The target is an XRE family transcriptional regulator from Cupriavidus: MASLRQNFAHNLKRLREARGMSQDDLATSLNSDRTSISRIERTAPNVALDKVGLLAVALGVDARQLLSAKMSEASLTASHVTPPTPEDVGAAVRRYRDAAGISQKELGDRVALDRNHISRIEVGSTNIALDTLEKVATALGVSAADLLIPK

The starting design is a 90-residue minibinder: QLEEVFREVAPLLKSPEEQRLFFKFAYRNREFFRKLYRASERQFDRLVKRAGGKDPEEIEASIRRRLRQLILYHFQRFGPEFLEEERRRQ

Predicted complex (target, then binder):
């Protein structure tokens, strides 16, 4: 099974090439040279969601499509994109945790994070990365995409 | 040319105050936005070449729309922090 990291790296390359963008051109949208598109596409690192959001806007697609195992060419036509915010992600985590009937401590135990870390995620005060998003989604029995849908 | 893109972004904002702040932000960050604009020109050239010269107006419109959205996003995401930093320098 491909991870969120692998999905993201694969889809980023597909979309970037479809848009006629070099790796350096796309990297310009990050306003920082510390993270190169080449490294993301080659090594599939644990990218933070704010960077995923910036890249989704630059490519004109929904961030959920960038993380999808089955991104279609038709996804390339989306033109009005609202990237996920930490607040929306945190609210979704809280909603699904409440629906599952488990405490922040219990969720933290499932994903190897302490309760305070779960609390920071839920209030939107932390910029989580793909590995955490994947672990939390799995622990809650939902997809990563479900956690990116604002209420 | 970049200035014209800024004029295309401003109406997407809801209030005259936001538009004024946007132009201040855009001017202060113009070197970054100039880099984005140059990247969009290279993108245009590649796509037109790949299409064999077909539909350059449609290719340009698509690229321009995404560039406007990216500029707007940077203002909405980073504008408040930038303006707060400007205030502190005074």
């Amino acid at each position: 099974m491909a991870s969120l990291r692998q999905n993201f790296a694969h889809n980023l390359k597909r979309l970037r090439e479809a848009r006629g963008m070099s790796q350096d051109d796309l990297a310009t949208s990050l306003n920082s040279d510390r993270t190169s598109i080449s490294r993301i596409e080659r090594t599939a690192p644990n990218v933070a969601l704010d960077k995923v959001g910036l890249l989704a806007v630059a490519l004109g697609v929904d961030a959920r499509q960038l993380l999808s195992a089955k991104m279609s060419e038709a996804s390339l036509t989306a033109s009005h994109v609202t990237p996920p915010t930490p607040e929306d992600v945190g609210a979704a985590v809280r909603r699904y945790r409440d629906a599952a009937g488990i405490s922040q401590k219990e969720l933290g135990d499932r994903v190897a994070l302490d309760r305070n870390h779960i609390s920071r995620i839920e209030v939107g005060s932390t910029n989580i990365a793909l590995d955490t998003l994947e672990k939390v989604a799995t622990a809650l029995g939902v997809s990563a995409a479900d956690l990116l849908i604002p209420k | 040319q970049l200035e014209e893109v800024f004029r295309e972004v401003a109406p997407l904002l809801k209030s005259p105050e936001e538009q004024r702040l946007f132009f201040k932000f855009a001017y202060r960050n113009r070197e970054f936005f100039r880099k984005l604009y140059r990247a969009s020109e290279r993108q245009f050239d590649r796509l037109v070449k790949r299409a064999g010269g077909k539909d350059p107006e449609e290719i340009e419109a698509s690229i321009r729309r995404r560039l406007r959205q990216l500029i707007l996003y940077h203002f909405q995401r980073f504008g408040p922090e930038f303006l707060e930093e400007e205030r502190r320098r005074q």

The site is largely helical, and the binder meets it with helices 2 and 3. Helix 2 follows the target from E17 to N31, a stretch offering exposed backbone and the acidic D25. Helix 3 covers a more hydrophobic patch around target L54, V57, A58 and P83. All structures and binding outcomes here are computed predictions, not measurements. Each mutant is built on and compared with the incumbent, the best design so far.

What L47I with R66G does is sharply reduce predicted binding. On helix 2, isoleucine keeps the leucine's contacts with target R19 and G20, while on helix 3, glycine gives up the arginine's contacts with target R19 and G60. Glycine also tends to destabilize helices, which may outweigh any relief from separating like charges.

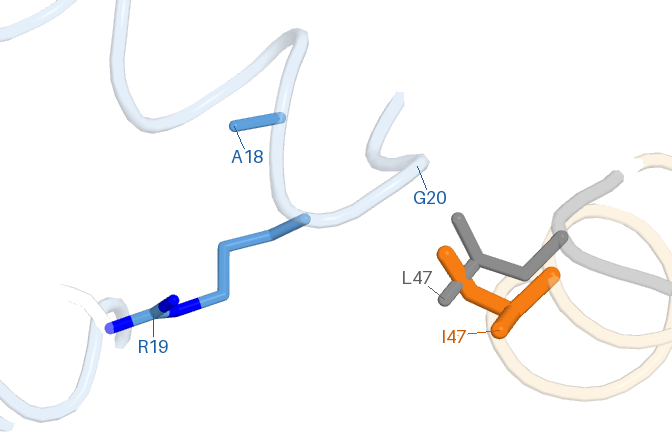
L47I beside target A18, R19 and G20, with the old side chain in gray, the new one in orange and target residues in blue. In every panel, a dashed line is a polar contact in that particular model; some don't hold up in repeat predictions, and the text doesn't count them.

The consequence of L47W with R66L is much weaker modelled binding. Tryptophan holds target R19 but loses G20, and leucine trades target R19 and G60 for L59 and A78. Other contacts appear, including binder Q69 against target H80, so the contacts do not readily explain so large a drop.

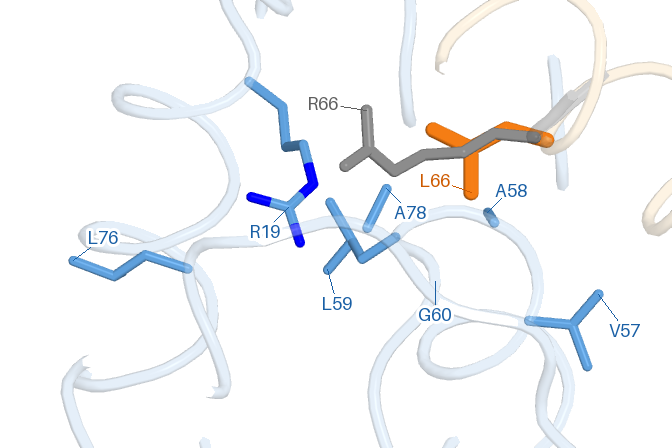
R66L among target R19, L59, G60 and A78.

Y73F with R77Q rates as strongly affinity-reducing in the prediction. On helix 3, phenylalanine stays against target L54 and P83 but exchanges V57 for G53. Glutamine, being neutral, cannot keep the arginine's salt bridge to target D50. Either the shifted ring or the lost charge could be responsible.

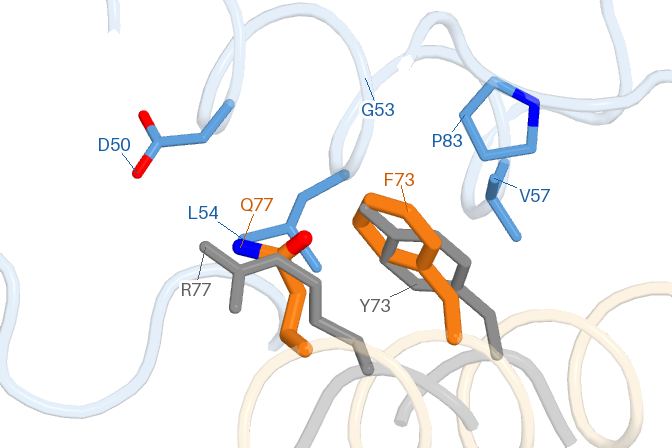
Y73F and R77Q with target D50, G53, L54, V57 and P83.

The mutant with R42K and Y73H looks like a far worse binder than the incumbent in the model. Lysine keeps the positive charge, yet the salt bridge to target D25 dwindles to a marginal contact, suggesting that arginine's reach and geometry matter. Histidine retains the tyrosine's partners, target L54, V57 and P83, but offers them a smaller, more polar ring.

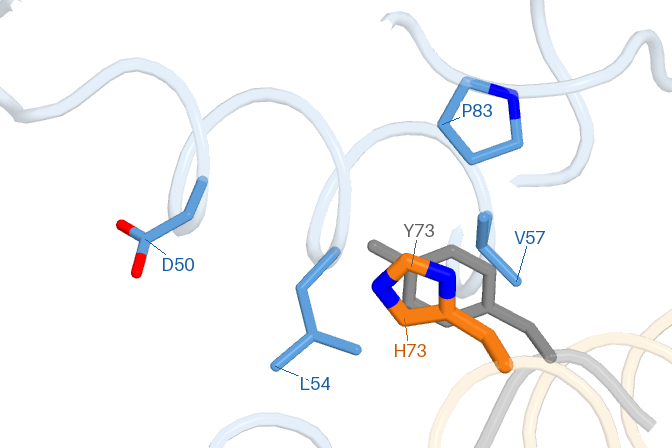
Y73H with target D50, L54, V57 and P83.

Given A39G and Y73Q, the binder is expected to bind far worse. Glycine removes the methyl group that rests against target D25. Glutamine keeps target L54 but lets go of V57 and P83, as might be expected when a flexible amide replaces a broad ring on a hydrophobic surface.

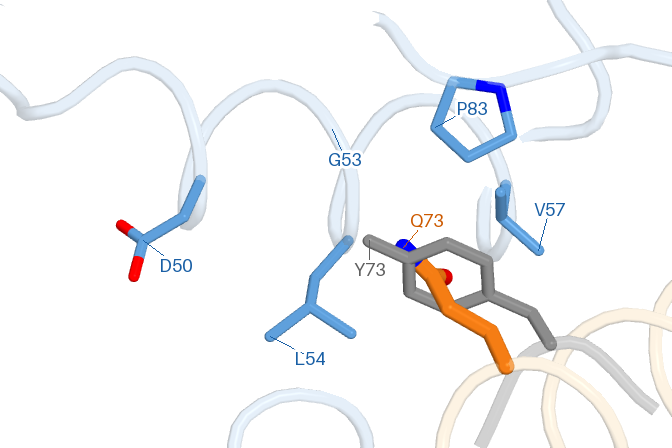
Y73Q with target L54, V57 and P83.

What L70M with Y73V does is lower predicted binding. Methionine matches the leucine's contacts with target S29, V57 and A58. The short valine reaches target V57 and P83 but misses L54, which also loses its contact with binder H74. Uncovering that leucine may cost more than is repaid by a new hydrogen bond from binder Q69 to the backbone of target V81.

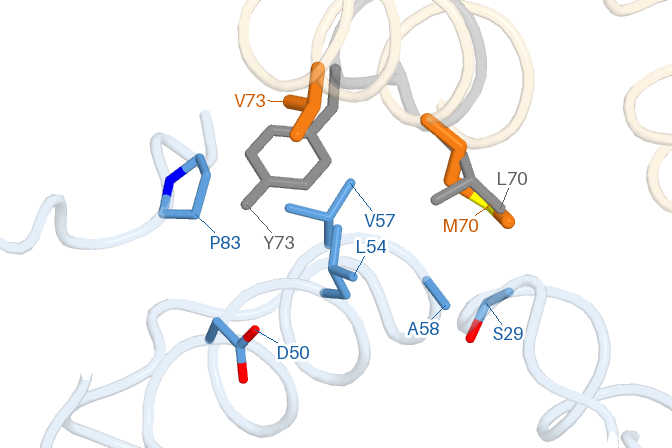
L70M and Y73V with target S29, L54, V57, A58 and P83.

The consequence of A39M, R65I and Y73K is greatly weakened predicted binding. This mutant cannot be placed reliably on the target, so its contacts are unknown. In the incumbent, A39 sits against target D25, R65 only grazes target S79, and Y73 covers the hydrophobic patch. Crowding at position 39 and a charge at 73 are both plausible liabilities.

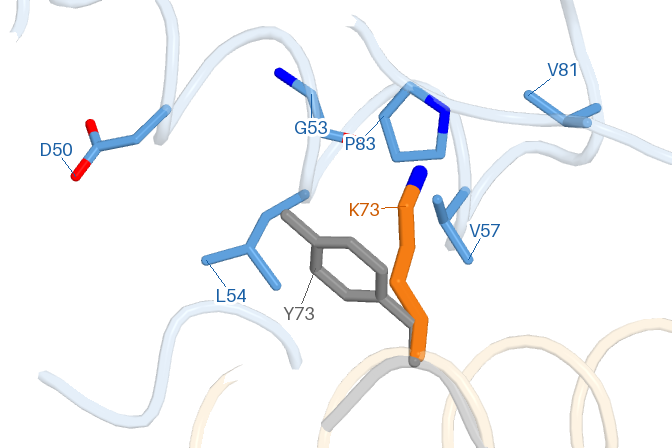
Y73K laid onto the earlier design's pose, near target L54, V57 and P83.

F32W with L36N registers as a large loss of computed affinity. On helix 2, tryptophan keeps the phenylalanine's contact with target N31, adds S29 and bonds to the T28 backbone. Asparagine makes hydrogen bonds to target T28 and S29 where leucine offers nonpolar contact. Meanwhile, binder H74 loses its hold on target S29 and L54. New hydrogen bonds must pay for displacing water, and these may also unsettle a useful neighbor.

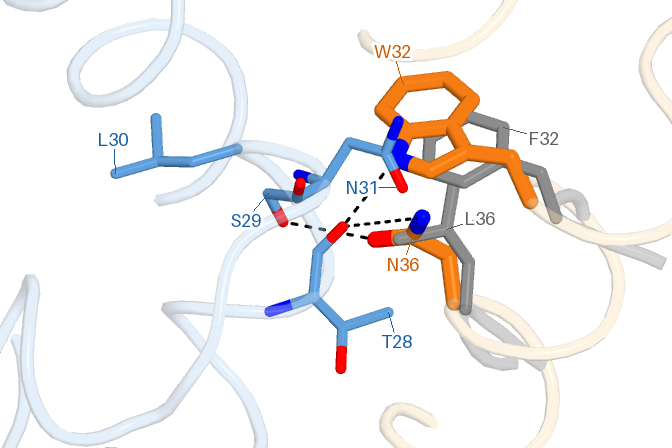
F32W and L36N along target T28, S29, L30 and N31.

The mutant with L47W and R65L is modelled as a worse binder than the incumbent. Leucine settles against target A78 and S79, where arginine hardly engages. Tryptophan trades target G20 for L76, and binder R46 loses its hydrogen bond to the target G20 backbone. Both mutants carrying W47 lose that position's contact with G20, suggesting that the large ring fits this turn poorly.

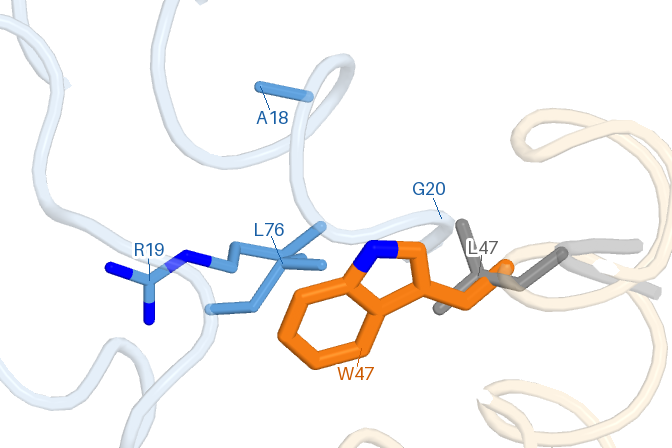
L47W with target A18, R19, G20 and L76.

If the binder receives F32Y and K35V, it is predicted to bind less well. Tyrosine keeps target N31 and adds contact with T28, including a backbone hydrogen bond. Valine also rests on target T28, which the lysine only brushes. These apparent gains do not explain the decline.

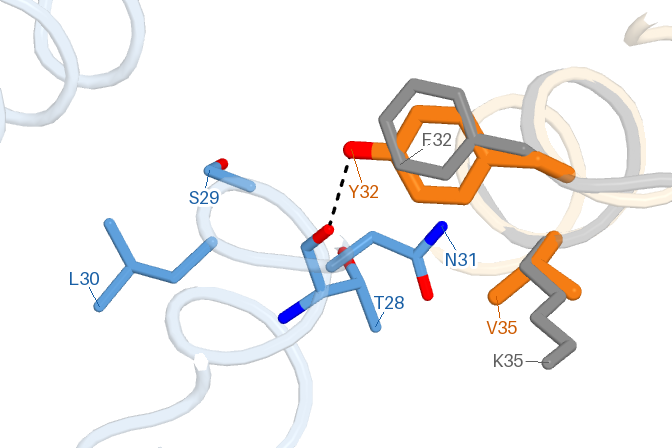
F32Y and K35V along target T28, S29, L30 and N31.

What A39L, L70Q and Y73I do together is cut predicted binding severely. No dependable pose emerges. The incumbent uses these positions to touch target D25 and cover the surface around V57, so a bulkier residue at 39, a polar one at 70 and the missing ring at 73 could each contribute.

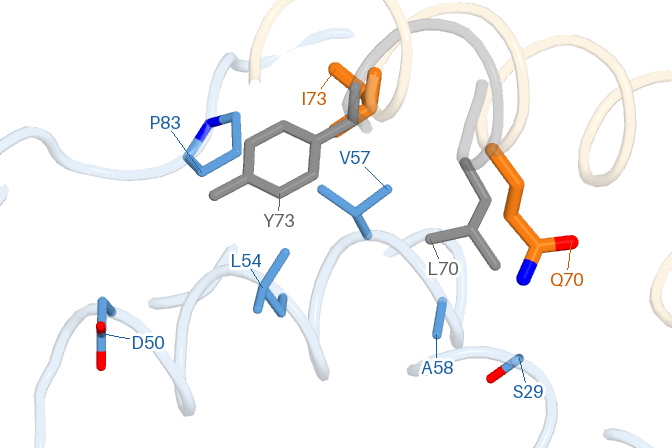
L70Q and Y73I with target S29, L54, V57, A58 and P83.

The result of Q43A with R50F is much weaker computed binding. Alanine gives up the glutamine's hydrogen bond to the backbone of target R19 and most of its contact with M21. Phenylalanine cannot replace the arginine's bonds to the backbone of target E17 and A18, and finds no lasting partner. This end of a target helix probably calls for hydrogen-bond donors.

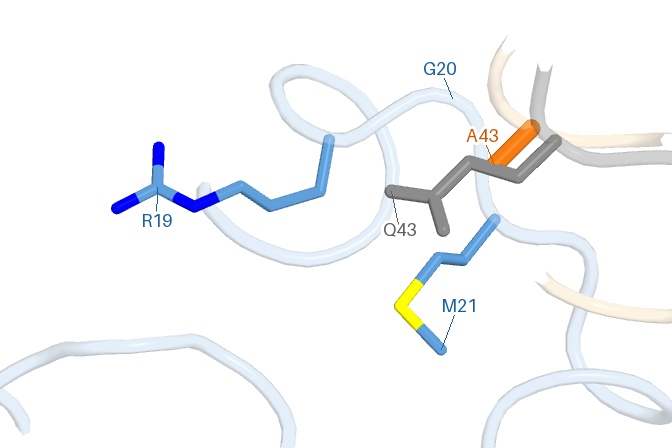
Q43A beside target R19, G20 and M21.

The combination of F32L, R42L and L47V is predicted to be strongly affinity-reducing. Binder L32 still meets target N31, but L42 forfeits the salt bridge to target D25, and the shorter V47 scarcely reaches target R19 and G20. As in the R42K mutant, a lost bridge accompanies a large drop, though neither mutant isolates it.

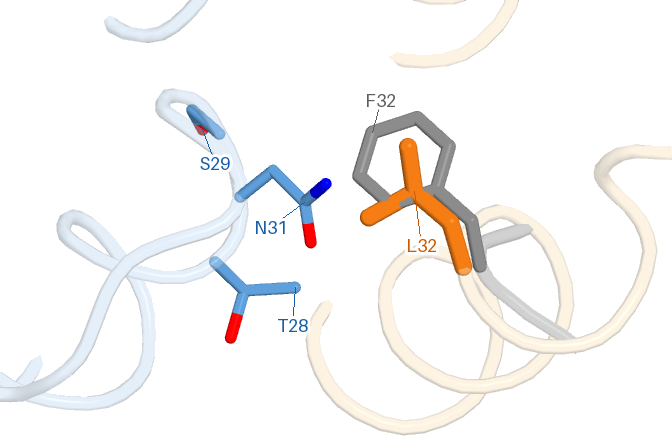
F32L beside target T28, S29 and N31.

The mutant with H74K and F78Y looks like a better binder than the incumbent in the prediction. On helix 3, lysine preserves the histidine's hydrogen bond to the target S29 backbone and its contact with L54, and adds a hydrogen bond to N31. Its longer, flexible chain plausibly puts a donor within reach of that loop. Tyrosine just grazes target L54, where phenylalanine has no stable contact. Binder Q69 gains a hydrogen bond to target H80, while binder R77 loses its bridge to target D50, which therefore seems dispensable here. Both mutations are carried forward, and this mutant replaces the starting design as incumbent.

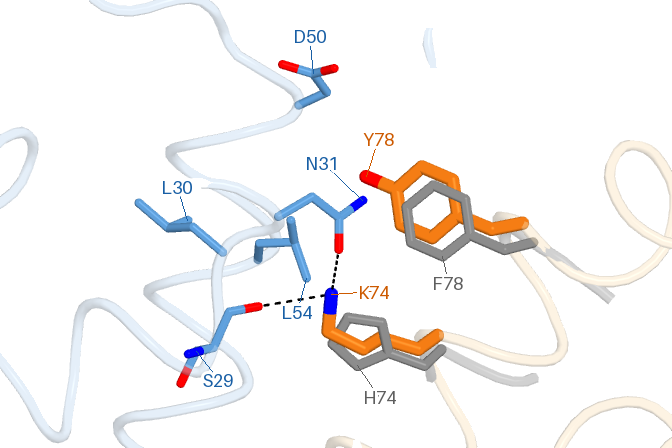
H74K and F78Y with target S29, N31, D50 and L54.

Given L36Q, L47A and Q69G, the new incumbent is expected to bind far worse. Glutamine still touches target T28, but alanine abandons target R19 and G20, and glycine loses the hydrogen bond and contact with target H80. New hydrogen bonds elsewhere, including binder Y78 to target D50, apparently cannot compensate.

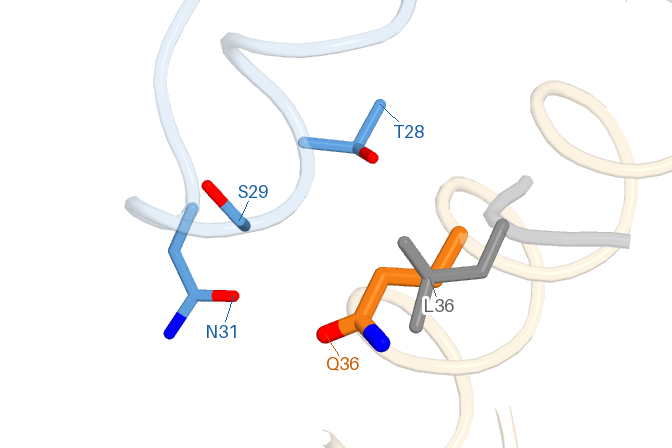
L36Q beside target T28, S29 and N31.

What F32H, R65S and R66Q do is boost predicted binding. Position 32 only skims the target around T28 before and after, and position 65 has no lasting partner in either design. The clearest change is at 66, where glutamine leaves target G60 for A78 and removes a positive charge near target R19. Relief of repulsion is a reasonable inference, but the glycine and leucine mutants also remove that charge and fare badly. Their accompanying mutations at 47 may be to blame, or a polar, helix-compatible residue may be needed. All three mutations enter the incumbent.

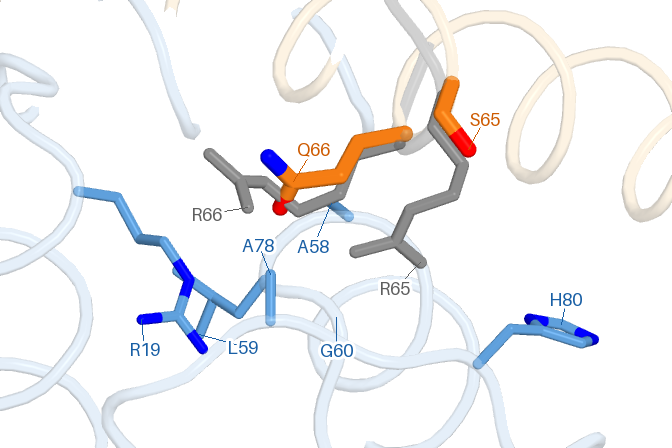
R66Q and R65S with target R19, G60, A78 and H80.

The consequence of Y27E, Q66R and R77L is weakened modelled binding. Binder position 27 has no stable target contact either way. Leucine meets target L54, whereas R77 only brushes target P86, but binder Y78 loses its own contact with L54. Arginine at 66 gives up target A78 and returns a positive charge beside R19, which fits the repulsion argument without proving it. The incumbent stands.

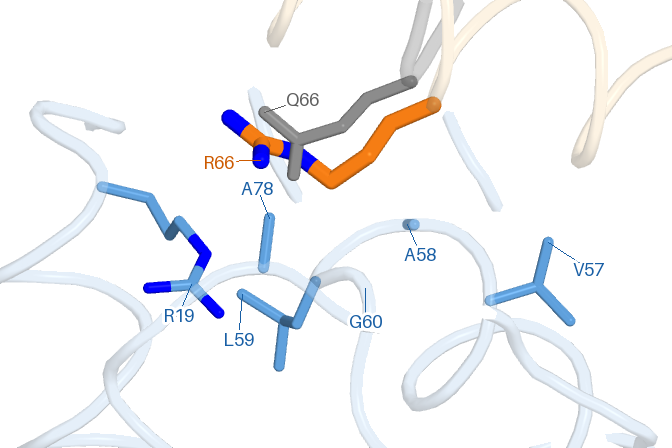
Q66R among target R19, L59, G60 and A78.

The best design overall carries F32H, R65S, R66Q, H74K and F78Y, and is predicted to bind better than the start, with a confidently modelled interface: QLEEVFREVAPLLKSPEEQRLFFKFAYRNREHFRKLYRASERQFDRLVKRAGGKDPEEIEASIRSQLRQLILYKFQRYGPEFLEEERRRQ

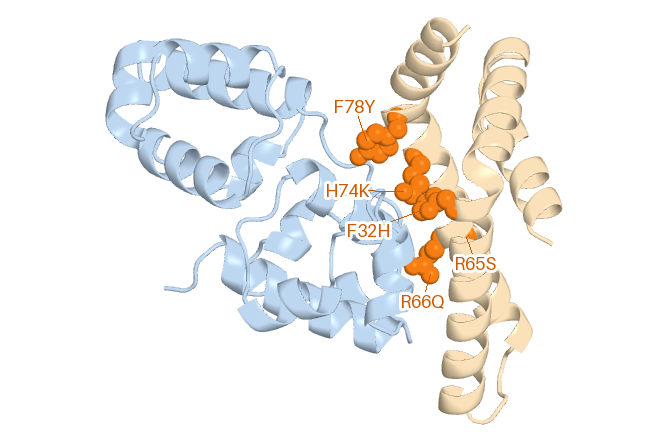
The final complex, with the target in pale blue, the binder in pale orange and side chains that differ from the start as orange spheres.

On binder helix 2, the predictions favor long polar side chains interleaved with closely fitting nonpolar ones. R42 and R46 pair with target D25, while binder Q43, R46 and R50 hydrogen-bond to the target backbone from E17 to G20. Leucine at 36 and 47 and alanine at 39 complete that face. On helix 3, they favor L70 and Y73 over the hydrophobic patch, a long donor such as K74 toward target S29 and N31, Y78 beside target L54, and neutral glutamines at 66 and 69 against target A78 and H80.

The predictions argue against replacing Y73, resizing L47, putting glycine in the contact helices, removing the donors on helix 2, or placing positive charge near target R19. Extra hydrogen bonds to target T28 bring no predicted gain in the mutants that make them. Every mutant combines mutations, so these preferences for individual positions remain inferences.